The target is a phage integrase SAM-like domain-containing protein from Bacteroides: MKQKLLLEMLSSTILELRANGQWGTAHVYRSARNSFSAFNDDKDIPFCKLNPNLLKRFEIYLRQRRCSWNTVSTYMKVLRAVYNRAVDNGYALYIPRLFRHVHTSVCADQRRSLDASDIGNFYR

The starting binder is an antibody Fv: VH: QVQLQESGPGLVKPSETLSLTCTVSGFSRSGRPAHWVRQAPGKGLEWLGVIFSGAATLYNTPFTSRLTISVDTSKNQFSLKLSSVTAADTAVYYCAREEDYLIDHWGQGTLVTVSS VL: EIVLTQSPDFQSVTPKEKVTITCRASQSVGSNLHWYQQKPDQSPKLLIKHASELVSGIPSRFSGSGSGTDFTLTINSLEAEDAATYYCQQNYSTPLTFGQGTKLEIK

Folding the sequences together gives this model.
Amino acid sequence: MKQKLLLEMLSSTILELRANGQWGTAHVYRSARNSFSAFNDDKDIPFCKLNPNLLKRFEIYLRQRRCSWNTVSTYMKVLRAVYNRAVDNGYALYIPRLFRHVHTSVCADQRRSLDASDIGNFYR
Amino acid sequence: QVQLQESGPGLVKPSETLSLTCTVSGFSRSGRPAHWVRQAPGKGLEWLGVIFSGAATLYNTPFTSRLTISVDTSKNQFSLKLSSVTAADTAVYYCAREEDYLIDHWGQGTLVTVSS
Amino acid sequence: EIVLTQSPDFQSVTPKEKVTITCRASQSVGSNLHWYQQKPDQSPKLLIKHASELVSGIPSRFSGSGSGTDFTLTINSLEAEDAATYYCQQNYSTPLTFGQGTKLEIK
Repeated sequence: MKQKLLLEMLSSTILELRANGQWGTAHVYRSARNSFSAFNDDKDIPFCKLNPNLLKRFEIYLRQRRCSWNTVSTYMKVLRAVYNRAVDNGYALYIPRLFRHVHTSVCADQRRSLDASDIGNFYR
Repeated sequence: QVQLQESGPGLVKPSETLSLTCTVSGFSRSGRPAHWVRQAPGKGLEWLGVIFSGAATLYNTPFTSRLTISVDTSKNQFSLKLSSVTAADTAVYYCAREEDYLIDHWGQGTLVTVSS
Repeated sequence: EIVLTQSPDFQSVTPKEKVTITCRASQSVGSNLHWYQQKPDQSPKLLIKHASELVSGIPSRFSGSGSGTDFTLTINSLEAEDAATYYCQQNYSTPLTFGQGTKLEIK
């Protein structure tokens, strides 16, 4: 398996979003990347080490920093989108129900959020 | 060189609360989660739970109603309380600290016997 | 909850022989499977992380392999000091779980 790294791919995705004129989406991806980087002591992680326990720990970290559930859901959707892109490009193996135990959805009428469809359109 | 030391009563009566303290000394990276793991005599390791730097906790399912893990950052201490104990709770109790998401630095353990 | 089942429960071995211990997970844990050594009256010590990564300071005779559900710890040339109980442990999802242990004794 290739040793592709999560923050590296987030950073490249941010550059591509900006190049495509999707500046609002790129800003959200940057916020998610910066939060995950702070969570992991500014260390990157290969996709093969991504797992439900790590994601639950990130969720706890965000809540302890008083992020709203909408923000938590938004960041989890960003991570899911990048992970799915990594799987589609052969950089990572598919992990069933990886995001099952973390919040990726809240009441849509109260929050701005990104979902997997937004990232899918980016990579047409 | 982080060092962890468990302390507390070695004997607890049935139905009472088991209470232990883990004191952390030496150089320690702040914000690392702390775990409690136990081992009944002659048996395997059983994970009890973890506490994060912001005091959030996750407990193993059988213990959710009886277990409290807490932290006192001013004393660099972690505590475990297990209520309503029975003989089945007799074990060596370890505290441990994470490094890079792995349980890596263990205390030496303390035996707690639940007996009348 | 992910159950980890080790085999064998006990093995008596001769120094210098190759020893193999297996761990089977009840569902895939990817490479999130770690091995600990516990000598009598001591706390556990991390040997192998992420299925196959040798921890700094651990002798090279120890190695790990596997992914998904089936994992192996190998001691390529057993030394007397390797007499201990060995545990696999997963941190793929909570609750964290350990295998039941494999006790190695020296003949």

The site comprises helical residues, including Asn40, Lys49, Pro52, Asn53, Leu54, Arg57, Ile60 and Gln64, and loop residues such as Asp41, Asn51 and Ile95. Target residues carry no prefix, while H: and L: mark the binder's heavy and light chains, each numbered sequentially. Initially, the heavy chain covers Asn40, Arg57 and Ile60, and the light chain meets the stretch from Lys49 to Asn53. All structures and binding outcomes here are computed, not measured. Each trial is compared with its parent, the best design so far.

Trial 1 changes H:arginine 29 to lysine, H:arginine 32 to histidine and H:glycine 54 to glutamine. In the prediction, this variant looks like a worse binder than the parent. H:Arg32 forms a salt bridge with Asp41, which a mostly neutral histidine would struggle to keep. The variant cannot be placed reliably on the target, however, and no single replacement can be blamed.

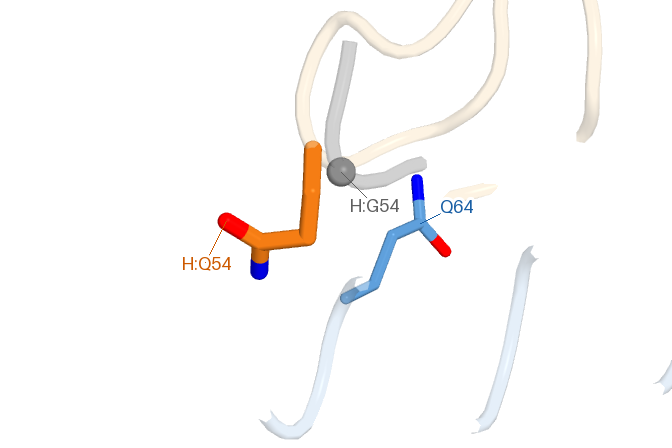
H:glycine 54 to glutamine beside Gln64, with the old side chain gray, the new one orange and target residues blue. These views use one predicted model apiece and draw its polar contacts as dashes; the discussion ignores those that don't recur across predictions.

Trial 2 changes L:serine 93 to aspartate. Once this replacement is made, the binder is predicted to hold the target more loosely. The serine only grazes Pro52 and Asn53, and the variant's placement is uncertain, so the contacts leave the loss unexplained.

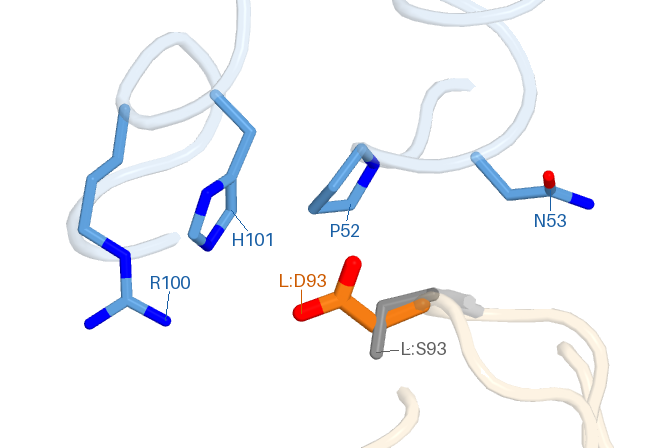
L:serine 93 to aspartate, overlaid on the parent's pose near Pro52, Asn53, Arg100 and His101.

In trial 3, the expected effect of changing H:arginine 29 to aspartate is weaker binding. The arginine has no stable partner in this parent, and no dependable complex emerges for the variant. Repulsion from nearby Asp41 is one possible cause.

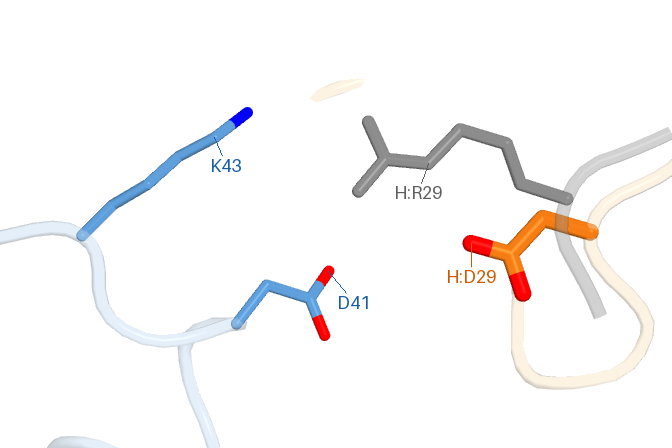
H:arginine 29 to aspartate, overlaid on the parent's pose near Asp41 and Lys43.

Trial 4, L:asparagine 32 to serine, is predicted to be affinity-enhancing. Both side chains hydrogen-bond to Asn51 from CDR-L1. The shorter, less flexible serine may make that bond at lower cost, though the contacts themselves show no difference. L:Ser32 is carried forward.

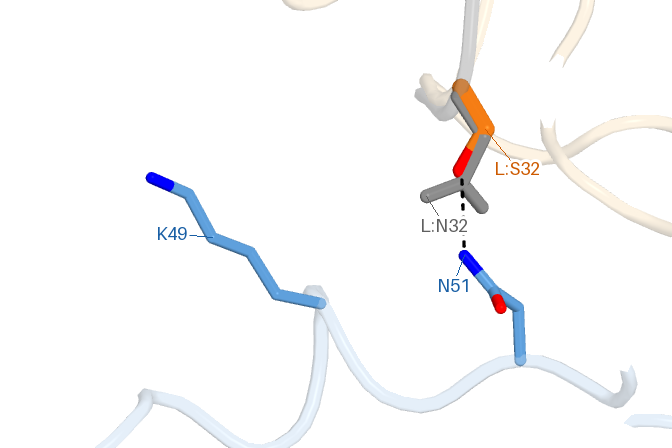
L:asparagine 32 to serine, with Lys49 and Asn51.

Trial 5 changes H:alanine 55 to arginine, L:tyrosine 92 to arginine and L:serine 93 to glycine. If the binder takes these replacements, its complex is expected to form far less readily. In the parent, L:Tyr92 of CDR-L3 rests against Asn51, Pro52 and Ile95, while the other two residues are peripheral. Losing the ring is a plausible cause, but the variant has no trustworthy pose to confirm it.

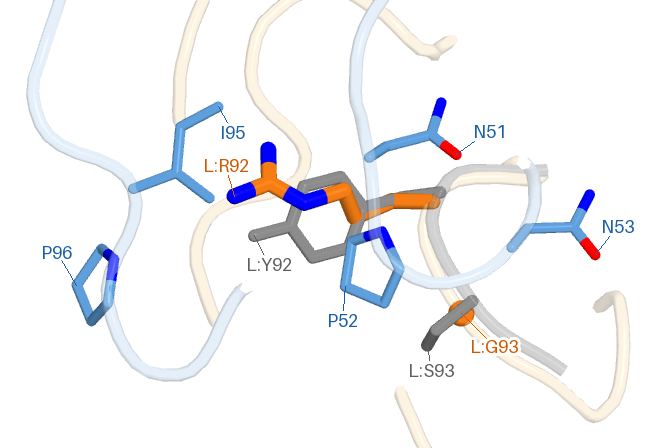
L:tyrosine 92 to arginine and L:serine 93 to glycine, overlaid on the parent's pose near Asn51, Pro52, Asn53 and Ile95.

Trial 6 changes L:tyrosine 92 to tryptophan and L:leucine 96 to tyrosine. As a result, a great deal of predicted affinity is gained. Tryptophan preserves the ring packing and the backbone-to-backbone hydrogen bond with Asn53. Where L:Leu96 hardly reaches Asn53, tyrosine lies against it and adds a hydrogen bond. That suggests a benefit from giving this amide a polar partner, although neither replacement is tested alone. Both pass into the new parent.

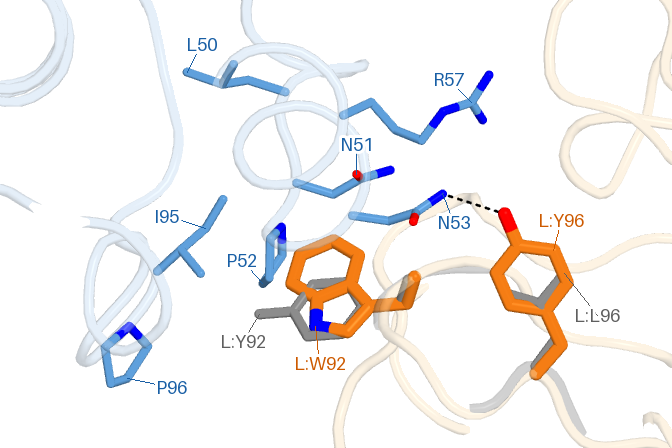
L:tyrosine 92 to tryptophan and L:leucine 96 to tyrosine, with Asn51, Pro52, Asn53, Arg57 and Ile95.

Trial 7 changes H:arginine 29 to lysine, H:proline 33 to aspartate and H:leucine 58 to isoleucine. The modelled variant looks like a far worse binder than the parent. In this parent H:Arg29 forms a salt bridge with Asp41, which lysine loses. Isoleucine still meets Ile60, and Arg57 gains a salt bridge from H:Asp33 and a hydrogen bond from L:Tyr96. The lost bridge, or a change in CDR-H1 shape without proline, may outweigh these additions.

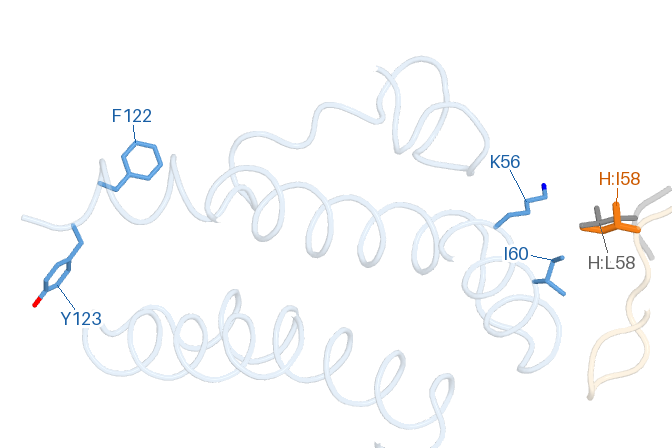
H:leucine 58 to isoleucine, with Lys56, Ile60, Phe122 and Tyr123.

Trial 8 changes H:proline 33 to aspartate, H:phenylalanine 52 to glutamate and L:histidine 50 to glutamine. With these in place, the binder is predicted to bind much more loosely. The parent packs H:Phe52 against Arg57 and Ile60, and L:His50 against Lys49, whereas the variant finds no clear position. Acidic groups near Arg57 may be poor compensation for lost nonpolar packing.

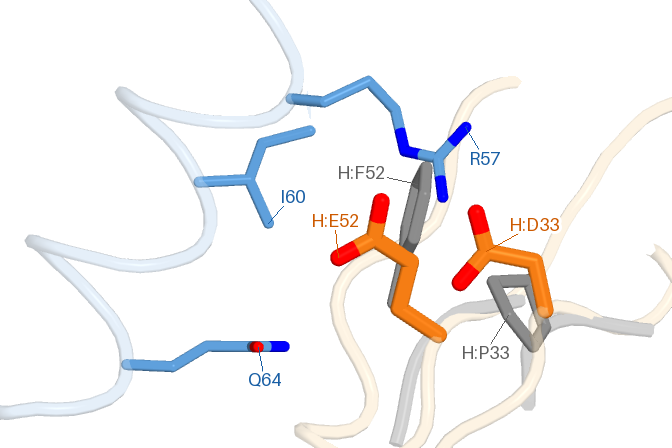
H:phenylalanine 52 to glutamate and H:proline 33 to aspartate, overlaid on the parent's pose near Arg57, Ile60 and Gln64.

Trial 9 changes H:threonine 57 to serine, H:tyrosine 101 to arginine and L:tryptophan 92 to glutamine. The expected effect is much weaker binding. Both chains lose an interface ring, including the CDR-H3 tyrosine that lies on Phe39, Leu54 and Arg57 and hydrogen-bonds to Asn40. An arginine there might also repel Arg57, though the variant's bound geometry is unresolved.

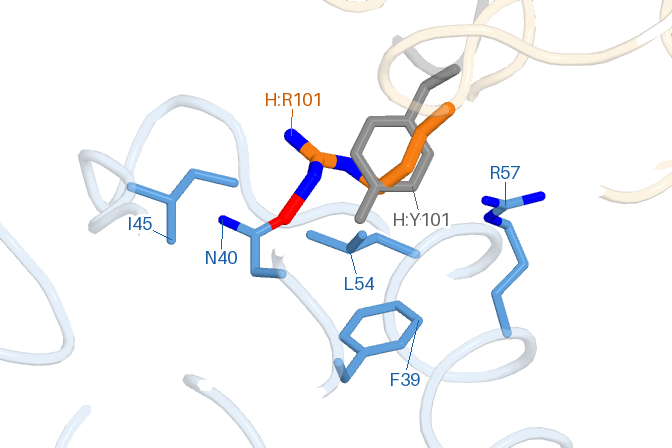
H:tyrosine 101 to arginine, with Phe39, Asn40, Ile45, Leu54 and Arg57.

Trial 10 changes H:tyrosine 101 to tryptophan, L:histidine 50 to tryptophan and L:glutamate 53 to aspartate. The set is computed to be affinity-reducing. Both tryptophans retain their predecessors' contacts, but the shorter aspartate loses the salt bridge from CDR-L2 to Lys49. Insufficient reach may explain the decline, although the bulkier rings could contribute.

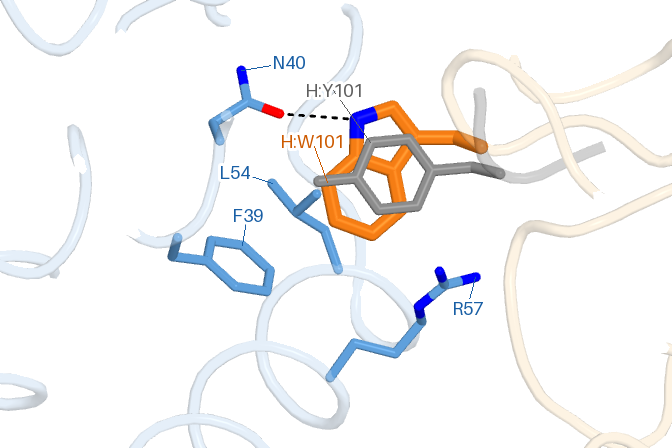
H:tyrosine 101 to tryptophan, with Phe39, Asn40, Leu54 and Arg57.

Trial 11 changes L:serine 93 to aspartate in the current parent. If the binder undergoes this replacement, the complex is predicted to form less readily. Aspartate sits against Pro52, which serine only brushes. The closer contact brings no benefit, perhaps because it presses a charge against a nonpolar ring.

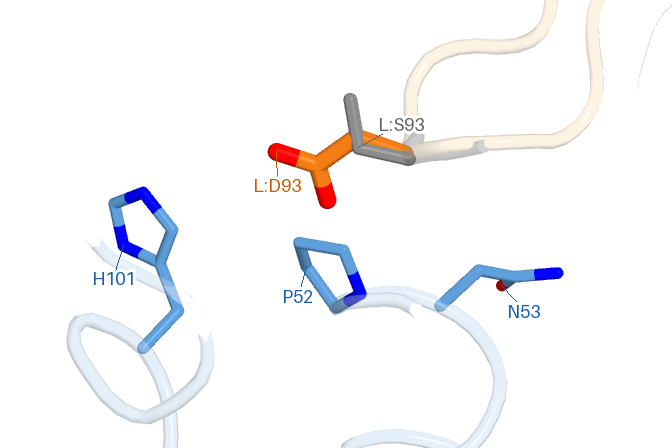
L:serine 93 to aspartate, with Pro52, Asn53 and His101.

Trial 12 changes H:glycine 54 to tyrosine, H:alanine 56 to glutamine and L:tryptophan 92 to threonine. As a result, much predicted affinity is lost. The enlarged CDR-H2 residues pack against Ile60 and Gln64, H:Gln56 hydrogen-bonds to Gln64, and the binder shifts on the target. L:Thr92 keeps the backbone bond to Asn53 but gives up the packing on Asn51, Pro52 and Ile95, a loss the new contacts apparently cannot offset.

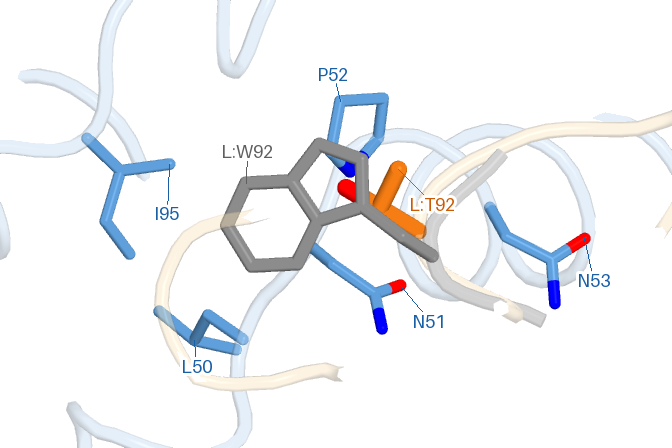
L:tryptophan 92 to threonine, with Asn51, Pro52, Asn53 and Ile95.

Trial 13 changes H:phenylalanine 52 to leucine, L:tryptophan 92 to tyrosine and L:serine 93 to aspartate. This variant looks like a better binder than the parent in the prediction. Leucine and tyrosine preserve the contacts at their positions, and L:Asp93 now only skims Pro52, Asn53 and His101. Elsewhere, the H:Gly54 backbone gains a hydrogen bond to Gln64 and H:Asp100 a salt bridge with Lys43, while L:Tyr96 stops packing against Asn53. The benefit may come from these indirect adjustments and cannot be assigned to one replacement. All three are carried forward.

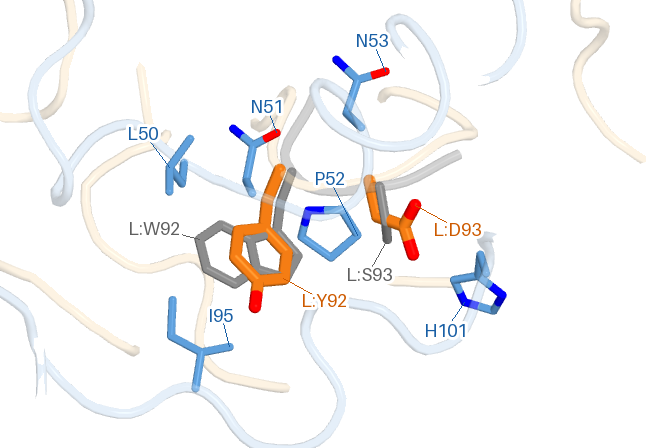
L:tryptophan 92 to tyrosine and L:serine 93 to aspartate, with Asn51, Pro52, Asn53, Ile95 and His101.

Trial 14 changes H:arginine 32 to leucine, H:proline 33 to serine and L:tyrosine 96 to arginine. Once these are made, the binder is expected to hold the target far more loosely. The two heavy-chain positions contribute little direct contact before or after. L:Arg96 loses the tyrosine's hydrogen bond to Asn53 and brings positive charge close to Arg57, a probable penalty even though L:Thr94 picks up a bond to Asn53.

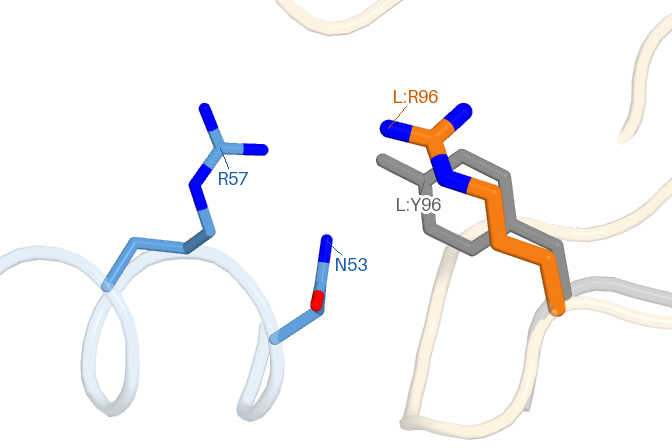
L:tyrosine 96 to arginine, with Asn53 and Arg57.

In trial 15, changing L:aspartate 93 to threonine is expected to make binding neither stronger nor weaker. Both residues remain at the fringe of the interface, consistent with a minor role in this parent. L:Tyr96 regains its packing against Asn53 without evident benefit, and the parent is retained.

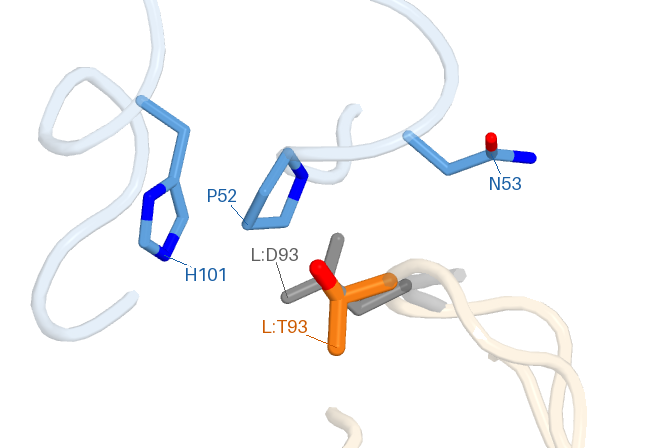
L:aspartate 93 to threonine, with Pro52, Asn53 and His101.

Trial 16 changes H:arginine 32 to glutamate, L:asparagine 91 to aspartate and L:tyrosine 92 to phenylalanine. The combination is computed to be affinity-neutral, so the parent stays. Neither residue at H:32 has a lasting target contact, and L:91 bonds to Asn53 through its backbone, which may explain their tolerance. Phenylalanine reproduces the tyrosine's contacts, suggesting that the hydroxyl is dispensable. L:Tyr96 also adds packing against Asn53 and a hydrogen bond to Arg57.

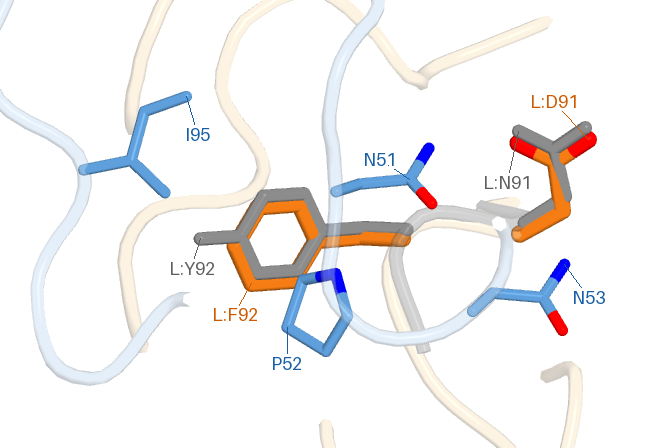
L:tyrosine 92 to phenylalanine and L:asparagine 91 to aspartate near Asn51, Pro52, Asn53 and Ile95, with the parent overlaid on the variant's pose.

Trial 17 changes H:leucine 52 to tyrosine and L:tyrosine 92 to aspartate. If the binder takes both, its complex is predicted to form far less readily. Aspartate offers a small charged group where a ring covers Pro52 and Ile95, and tyrosine adds bulk and a hydroxyl where leucine meets Arg57 and Ile60. Either could be costly, and no reliable pose is available to distinguish them.

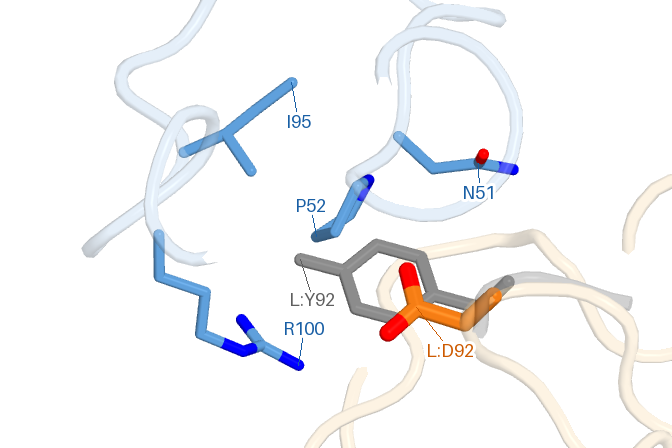
L:tyrosine 92 to aspartate, with Asn51, Pro52, Ile95 and Arg100.

The best design overall is the variant from trial 13: VH: QVQLQESGPGLVKPSETLSLTCTVSGFSRSGRPAHWVRQAPGKGLEWLGVILSGAATLYNTPFTSRLTISVDTSKNQFSLKLSSVTAADTAVYYCAREEDYLIDHWGQGTLVTVSS VL: EIVLTQSPDFQSVTPKEKVTITCRASQSVGSSLHWYQQKPDQSPKLLIKHASELVSGIPSRFSGSGSGTDFTLTINSLEAEDAATYYCQQNYDTPYTFGQGTKLEIK

It differs from the start at H:Leu52, L:Ser32, L:Asp93 and L:Tyr96. Its predicted binding is far better, and its interface is modelled with confidence.

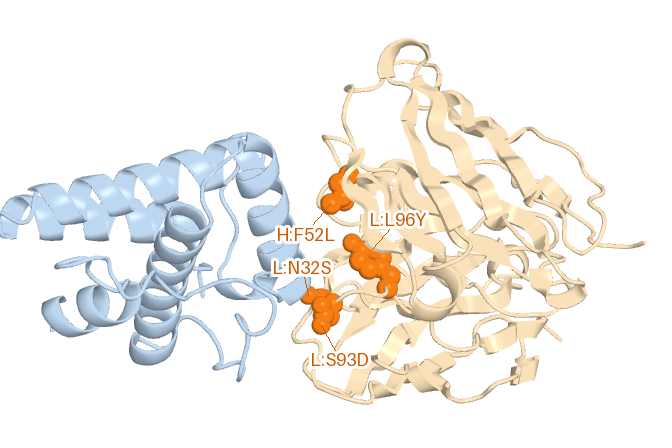
The whole final complex, with the target pale blue, the binder pale orange and side chains that differ from the start as orange spheres.

Against this target, the predictions favor an aromatic ring at L:92 over Asn51, Pro52 and Ile95. Tyrosine, tryptophan and phenylalanine all serve, whereas every nonaromatic variant fares far worse, though always alongside other replacements. They also favor hydrogen-bond partners for the neighboring amides: serine at L:32 for Asn51, and tyrosine at L:96 with the L:91 and L:92 backbones for Asn53. On the heavy chain, the preferred design sets H:Tyr101 against Phe39, Asn40, Leu54 and Arg57, and nonpolar side chains at H:52 and H:58 against Ile60. Acidic residues with sufficient reach complete the interface, pairing H:Glu98 with Arg57, H:Asp100 with Lys43 and L:Glu53 with Lys49.

The predictions argue against placing positive charge beside Arg57, shortening L:Glu53, replacing H:Arg29 or H:Pro33, and trading ring packing for additional contacts elsewhere, although most of this evidence comes from combined replacements. Aspartate at L:93 is unfavorable as a lone replacement for serine but tolerated in the best design, so that position has to be judged together with the rest of the interface.